# A nanobody against a RelE/StbE family toxin

The target, a type II toxin-antitoxin mRNA interferase toxin of the RelE/StbE family from candidate phyla bacteria: MKRYLFVFSRHADRLFGKLQKNVQSRILKKLAEIQKLQNPLLHAKKLEGMVGRYSFRIGDYRVIVTKKENGQFLVLLILAVGHRKDVYEN

The starting nanobody: QVQLQESGGGLVQAGGSLRLSCTTSGLTSYILVISWFRQAPGEEREFVGAITLSFGITDYADSVKGRFTISRDNAKNTFYLQMNSLKTEDTAVYYCAALAEDPNNIFDATDYWGQGTQVTVSS

Modelled complex:
Amino acid sequence: MKRYLFVFSRHADRLFGKLQKNVQSRILKKLAEIQKLQNPLLHAKKLEGMVGRYSFRIGDYRVIVTKKENGQFLVLLILAVGHRKDVYEN
Amino acid sequence: QVQLQESGGGLVQAGGSLRLSCTTSGLTSYILVISWFRQAPGEEREFVGAITLSFGITDYADSVKGRFTISRDNAKNTFYLQMNSLKTEDTAVYYCAALAEDPNNIFDATDYWGQGTQVTVSS
């Protein structure tokens, strides 16, 4: 079974750092739960018009990822994170 | 672009402890994840654990969970693998690896590997 790991890109890390602490905690907790699932991408929406991109929903927030294989594990590289009203603008 | 050097390997009795170091250099600000892997002779390379540089999230293989801990020196480009309650089954060459972002393409990230350090656990 492939091991999955959510990893923030440097851009997404900067965006995530601007969110309030309680929102950060909620997102990290949910990502940790999703990461342990057998196939985390079944819990994401595949984004139309954006090949290889997926969106996870955590309340009013969205986490946009792309999939990268890395030897013994599969990286879910977080490209953007933010409120659903703003996340697609950057 | 990123170089990694392991150290701290050696011979230790079962039940003992050992701390490995992974010193990183080069474009270290682009590192996203530091991982530890191990390989025993005739076996495939096995994931041991990882730490993300954002928020310090860790993950460990079930075989080492509760015995091994990954940590970071905040002031240095050095990561540690603390190995406690060692077993003969932990005998292997241990590698650190970095997943680093391409500064010119955020969709591209590359693995970099150290040369390995031998850990031998005797009964």
């Amino acid at each position: 079974m492939k091991r999955y790991l959510f990893v923030f890109s440097r851009h997404a890390d900067r965006l995530f750092g601007k969110l309030q602490k309680n929102v950060q905690s909620r997102i990290l907790k949910k990502l940790a739960e999703i990461q342990k699932l057998q196939n985390p991408l079944l819990h994401a929406k595949k984004l139309e018009g954006m090949v290889g991109r997926y969106s996870f929903r955590i309340g009013d927030y969205r986490v946009i990822v792309t999939k990268k294989e890395n030897g013994q594990f599969l990286v879910l590289l977080i490209l953007a994170v933010g409120h659903r009203k703003d996340v697609y603008e950057n | 672009q990123v170089q990694l050097q392991e150290s701290g390997g050696g011979l230790v009795q079962a039940g003992g402890s050992l701390r490995l170091s992974c010193t990183t250099s080069g474009l270290t600000s682009y590192i996203l994840v530091i991982s530890w892997f191990r390989q025993a002779p005739g076996e495939e390379r096995e994931f041991v654990g990882a730490i993300t540089l954002s928020f310090g999230i860790t993950d460990y293989a079930d075989s080492v969970k509760g015995r091994f801990t990954i940590s970071r020196d905040n002031a240095k480009n050095t990561f540690y693998l603390q190995m406690n309650s060692l077993k003969t089954e932990d005998t292997a060459v241990y590698y650190c690896a970095a997943l680093a972002e391409d500064p010119n393409n955020i969709f591209d990230a590359t693995d970099y590997w150290g040369q390995g350090t031998q850990v031998t656990v005797s009964s």

The site combines a strand surface bearing target L5, V7, F73, V75 and L79 with a neighboring helical stretch bearing R10, H11, D13 and F16. Target R3, K68 and N70 add polar groups. The nanobody meets this site with its three CDR loops and with framework residues such as F37 and F47.

All structures here are models, and every effect on binding is a computed estimate that no experiment has tested. Numbering runs sequentially along each chain, without an antibody scheme. Mutations are always in the nanobody, and each variant is built on and compared with the best design so far.

## The three loops

T52V+F55E changes CDR2, where T52 rests on target L5 and F55 lies against target F8, F16 and L28. The variant is expected to be a weaker binder and is set aside. V52 reaches both L5 and V7, but E55 gives up the ring's packing and brings a negative charge close to target D13. In CDR1, S29 and V33 also lose their contacts with target R10 and L5, respectively. Charge repulsion is a plausible cause, although the two mutations are not separated.

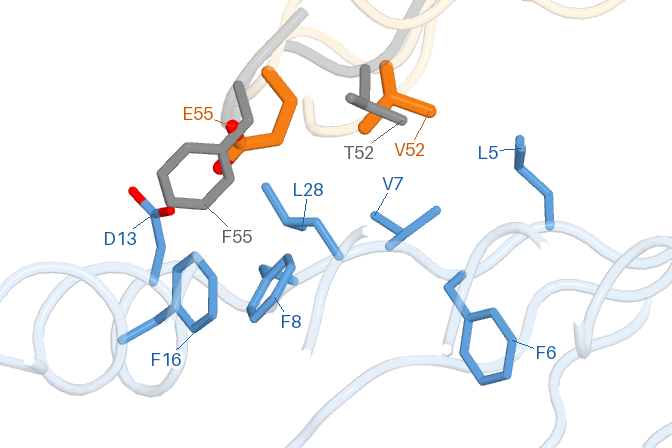
T52V+F55E near target L5, V7, F8, D13 and F16, with old side chains in gray, new ones in orange and target residues in blue. Throughout, dashed lines are the polar contacts of just the one model drawn; only those that persist from model to model count as bonds in the text.

S29G removes the side chain of a CDR1 residue whose backbone hydrogen-bonds to target R10. The mutation is predicted to be neutral, and serine stays. Glycine makes the same bond, as suits a contact that needs only main-chain atoms.

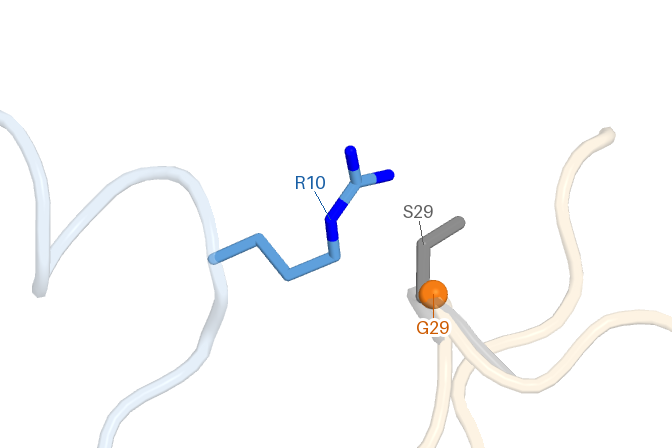
S29G beside target R10.

In CDR3, F107I replaces a ring that packs against target L79. Predicted binding is about the same, so the starting design stands. Isoleucine only grazes target R53 and L79, which suggests that close packing here contributes little.

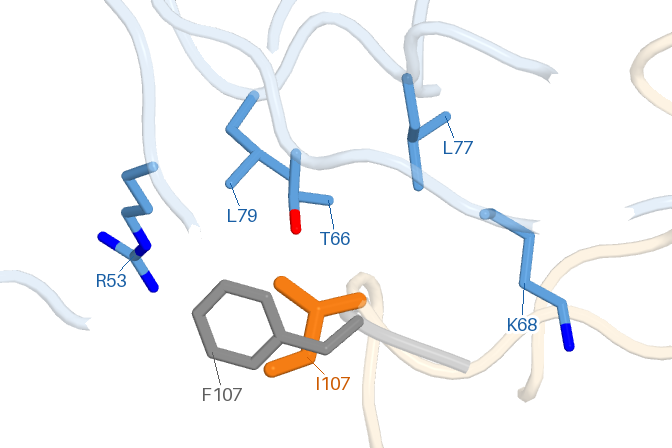
F107I with target R53, T66 and L79.

V33W+F107L alters the CDR1 valine lying on target L5 and V7, along with the ring on L79. The pair is predicted to be deleterious and is dropped. The model cannot place the nanobody with confidence, so no new contacts can be read. Tryptophan may be too large for the space over the strands, but the leucine could share the blame.

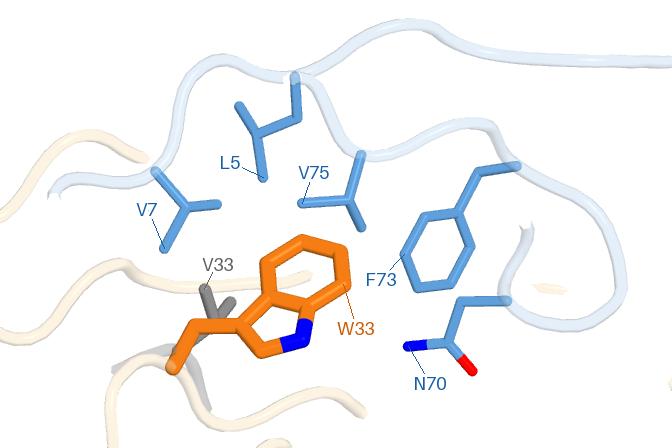
V33W among target L5, V7, F73 and V75.

S29Q+F107W puts larger side chains at the backbone contact with target R10 and the packing contact with L79. No change in binding is expected, and neither mutation is kept. Q29 preserves the backbone bond, while W107 covers target R53 as well as L79. The added surface brings no evident benefit.

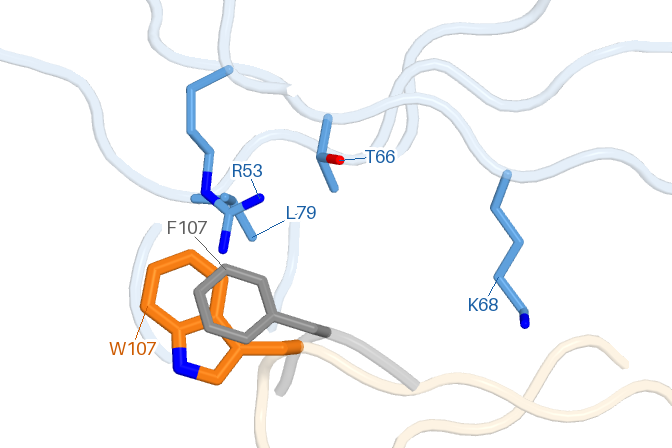
F107W next to target R53 and L79.

## The first strand and the adjoining helix

F55E+A109D replaces the ring on target F8, F16 and L28, plus a CDR3 alanine that just brushes target K68. This variant is expected to be a much weaker binder and is discarded. Its pose is too uncertain to interpret. Glutamate may again be repelled by target D13, while the part played by D109 remains unknown.

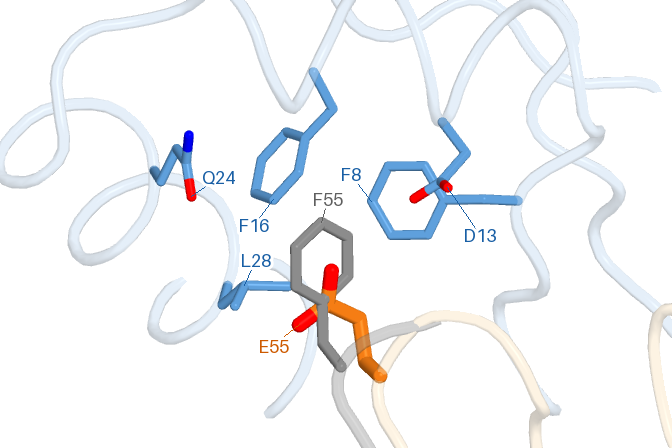
F55E near target F8, D13, F16 and L28.

L32S puts a small polar residue in place of the CDR1 leucine that packs on target V7. The prediction is strongly deleterious, and leucine is retained. No reliable pose emerges, so the contacts cannot explain the result. Serine might unsettle the loop in this background, but one substitution does not show that the position must be hydrophobic.

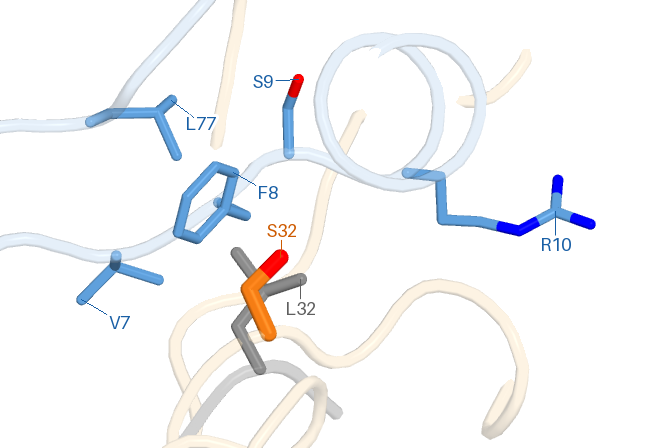
L32S with target V7, F8, S9 and R10.

F55R exchanges the ring on target F8, F16 and L28 for a long, positively charged side chain. The mutation is predicted to be beneficial and enters the best design so far. R55 still packs on F8 and F16, and it adds a salt bridge to target D13 and a hydrogen bond to that residue's backbone. Neighboring S54 also settles against D13. Arginine probably suits this spot because its aliphatic stem can lie on the aromatic rings while its tip meets the carboxylate, which would repel a glutamate.

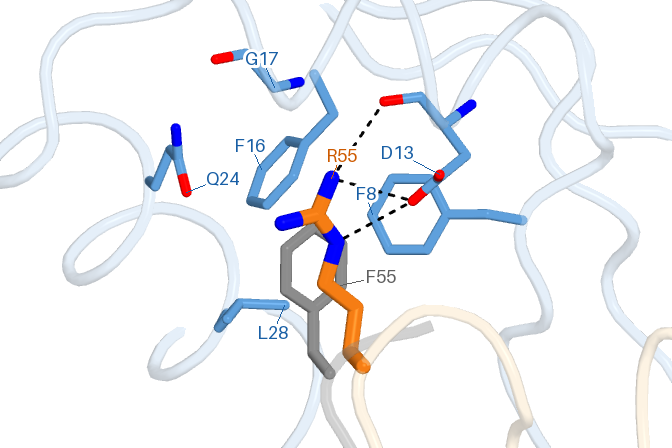
F55R among target F8, D13, F16 and G17.

## The strand surface around L79 and F73

F107I returns, now alongside R55, again replacing the ring on target L79. Once more it is predicted to be neutral, and phenylalanine remains. This time isoleucine packs on L79, so either side chain seems able to serve.

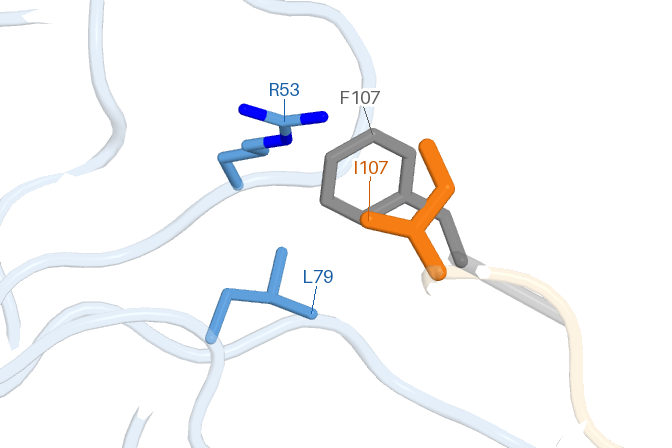
F107I beside target R53 and L79.

S35D+F107L changes a serine in faint contact with target F73, together with the ring on L79. A much weaker binder is expected, and the pair is rejected. D35 presses against F73, and L107 keeps the L79 contact. Because position 107 tolerates isoleucine and tryptophan, suspicion falls on the aspartate, whose charge would be costly to bury against an aromatic ring. Leucine is not tried alone, however, so it cannot be cleared.

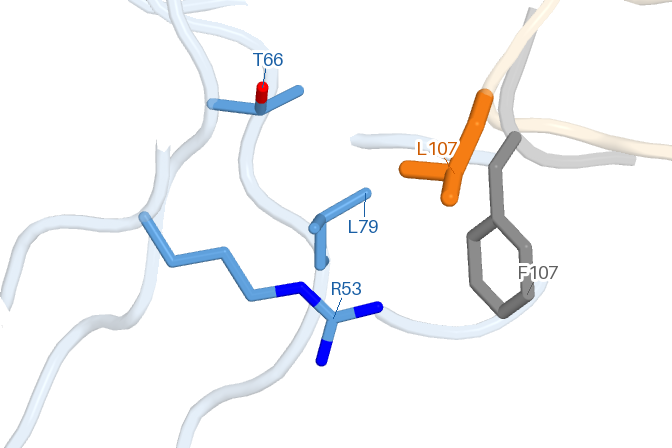
F107L with target R53, T66 and L79.

V33G+D111W removes the valine on target L5 and V7 and replaces a CDR3 aspartate that touches and hydrogen-bonds to target N70. The variant is expected to be a stronger binder, and both mutations are carried forward. G33 has no persistent contact, whereas W111 spreads over target N70, F73 and V75 and hydrogen-bonds to the backbone of E69. Framework W113 gains contact with N70, while F37 and R45 let go of target Q72. An indole offers both a broad nonpolar face and a hydrogen-bond donor, making it the likelier source of the gain, though its effect is not isolated.

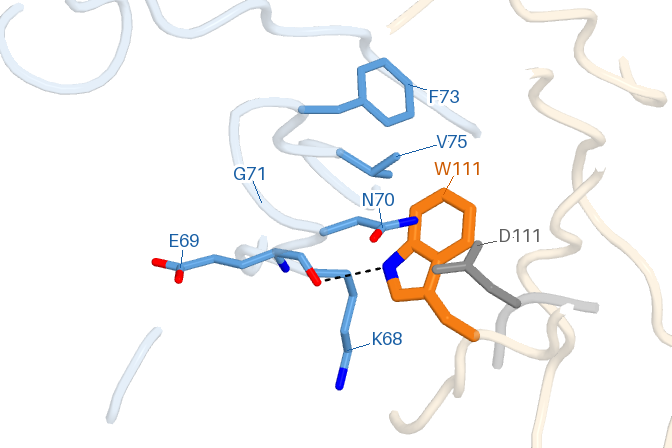
D111W among target E69, N70, F73 and V75.

E101D+W111Y shortens the CDR3 glutamate that packs on target S9 and R10 and bonds to the R10 backbone. It also replaces the tryptophan bonded to target E69 and lying over N70, F73 and V75. Together the mutations are predicted to be deleterious, and neither is adopted. D101 holds on to R10 but loses S9. Y111 lies against target K68 and N70, without the E69 bond or the F73 and V75 packing. These losses fit a preference for tryptophan, although the shorter acid may also matter.

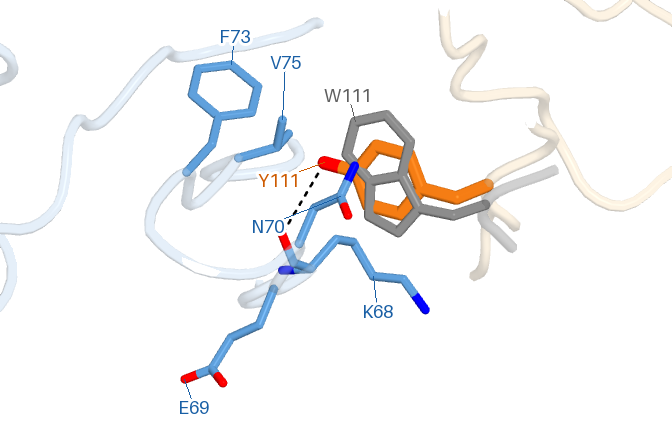
W111Y near target K68, E69, N70, F73 and V75.

## The polar rim and nearby packing

R55D+D59N alters the CDR2 salt bridges: R55 pairs with target D13 while packing on F8 and F16, and D59 pairs with target R3. The predicted effect is strongly deleterious, so both original residues stay. D55 finds no lasting partner, N59 merely rests on target L5, and S54 loses its hydrogen bond to D13. The loss of charge complementarity probably explains the result, but each bridge's share is unknown.

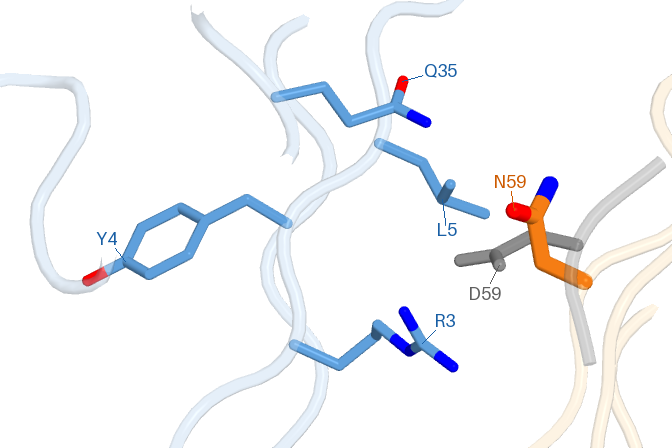
D59N with target R3, Y4 and L5.

L32F+L99S changes the CDR1 leucine, which now packs on target S9, and a CDR3 leucine on target V75. The variant is expected to be a far weaker binder and goes no further. The nanobody shifts, with F32 against target F8, S9, R10 and L77 and S99 scarcely reaching V7. Binder I31, F37 and R45 gain contacts, but R55 loses target D13 and F16, and F47 leaves target R3. Added bulk at 32, lost packing at 99 or both may displace the nanobody, and the new contacts apparently fail to compensate.

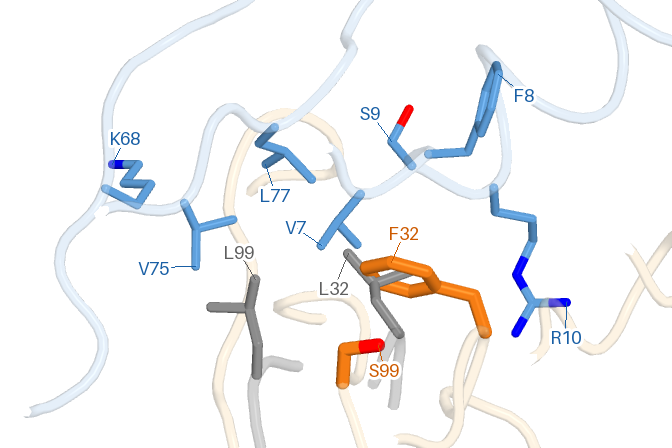
L32F+L99S near target V7, F8, S9, R10, V75 and L77.

A50I+D108S enlarges a CDR2 alanine that skims target L5 and F73 and replaces a CDR3 aspartate salt-bridged to target K68. Weaker binding is predicted, and the best design so far is unchanged. I50 packs on L5, but S108 hardly reaches K68, and W111 loses its bond to the target E69 backbone. The bridge may help position this part of CDR3, though crowding by isoleucine is also possible.

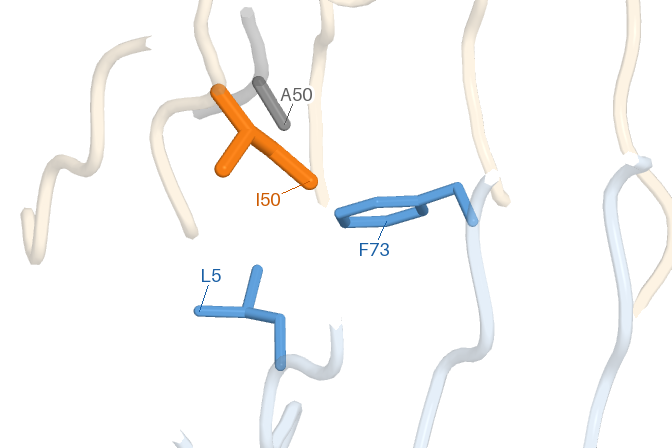
A50I beside target L5 and F73.

N104G+I106R changes two CDR3 residues, an asparagine with no stable target contact and an isoleucine resting on target H11. The pair is predicted to be beneficial and is kept. G104 likewise makes no steady contact, while R106 preserves the packing on H11 and adds a hydrogen bond to it. E101 slips off target S9. Arginine may better match the polar histidine ring, and glycine may ease a turn in the loop, but the credit cannot be divided.

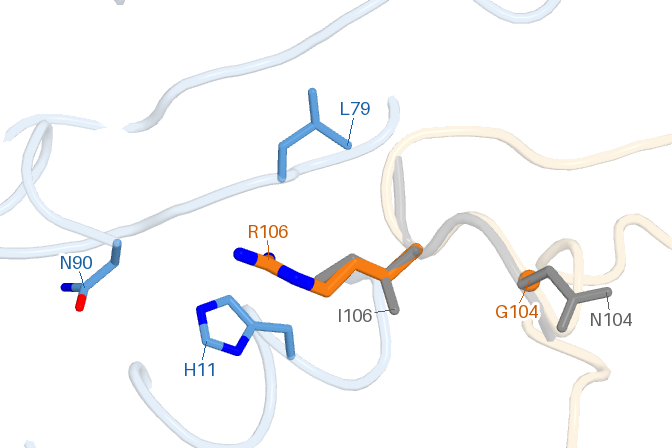
N104G+I106R with target H11, L79 and N90.

## CDR1 along the strands and R10

G33L+S35V adds nonpolar bulk at a glycine with no consistent contact and at the serine that grazes target F73. The result is expected to be a stronger binder and becomes the best design so far. L33 spans target L5, V7 and F73, and V35 also packs on F73. CDR2 gives up some contacts: T52 leaves target L5, S54 loses its hydrogen bond to D13, and R55 leaves F8. Fuller coverage of the hydrophobic strands plausibly outweighs these losses, with either or both mutations responsible.

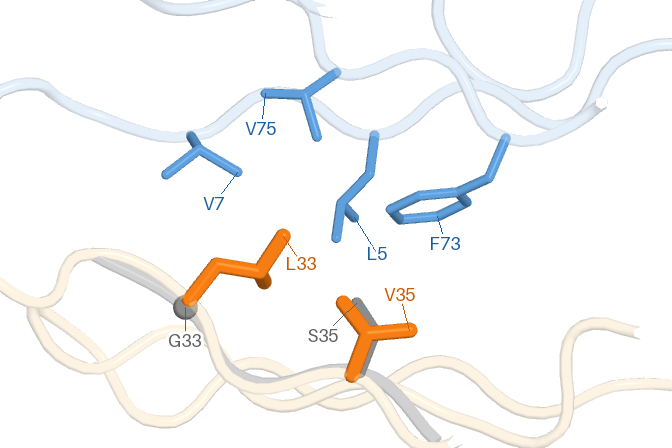
G33L+S35V over target L5, V7, F73 and V75.

Y30R+L33V replaces a tyrosine packed on target R10 and trims the leucine on L5, V7 and F73. The combination is predicted to be neutral and is not taken up. R30 sits near the like charge of R10, and V33 touches only V7. Both changes look unfavorable, so the contacts do not explain the outcome. It does caution against crediting leucine alone for the preceding gain.

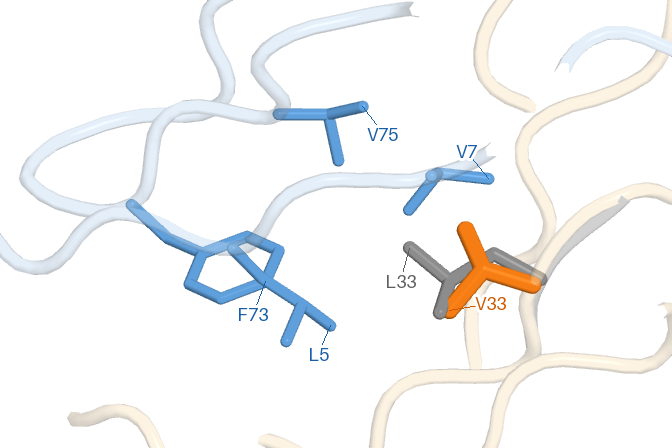
L33V with target L5, V7, F73 and V75.

L32D introduces a charge in place of the leucine on target S9. Binding is expected to stay about the same, and leucine is left in place. D32 only brushes target V7, F8, S9, R10 and L77, while E101 regains its packing on S9. The contrast with L32S is unexplained, although the surrounding interface has changed and may now depend less on this position.

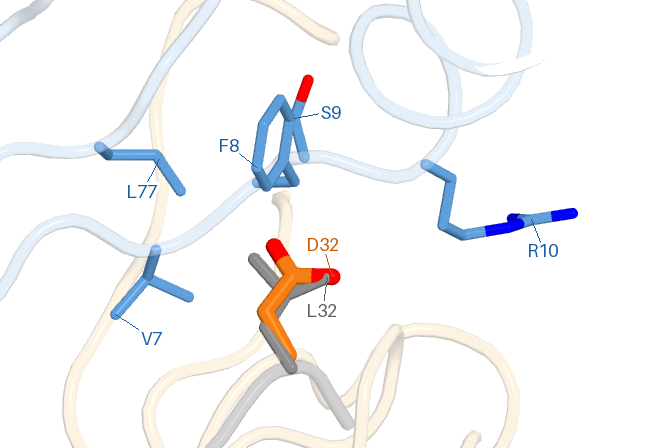
L32D near target V7, F8, S9, R10 and L77.

## What the target wants from a binder

The best design overall carries V33L+S35V+F55R+N104G+I106R+D111W. It is expected to be a much stronger binder than the starting nanobody, and its interface is modeled with confidence.

Its sequence: QVQLQESGGGLVQAGGSLRLSCTTSGLTSYILLIVWFRQAPGEEREFVGAITLSRGITDYADSVKGRFTISRDNAKNTFYLQMNSLKTEDTAVYYCAALAEDPGNRFDATWYWGQGTQVTVSS

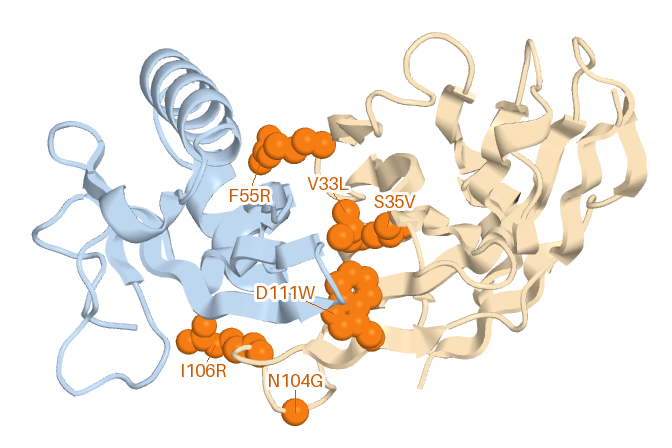
The final complex, with the target in pale blue, the nanobody in pale orange and side chains that differ from the start as orange spheres.

The predictions favor nonpolar cover for target L5, V7, F73 and V75. Binder L33, V35 and L99 supply it along with framework F37 and F47, while tryptophan at 111 combines packing with a bond to the target E69 backbone. Around this patch they favor matched polar partners: R55 for target D13, D59 for R3, D108 for K68, E101 for the R10 backbone and R106 for H11. Only the arginine at 55 is shown to help as a single mutation, and the other preferences rest on combined changes.

Binder position 29 works through its backbone and accepts different side chains, and 107 takes phenylalanine, isoleucine or tryptophan about equally. The predictions argue against acids at 55 near target D13 or at 35 against target F73, and against giving up the salt bridges. Tryptophan at 33, serine at 99 and tyrosine at 111 are also suspect, though each appears only with another mutation. Position 32 follows no simple rule, so leucine is the cautious choice.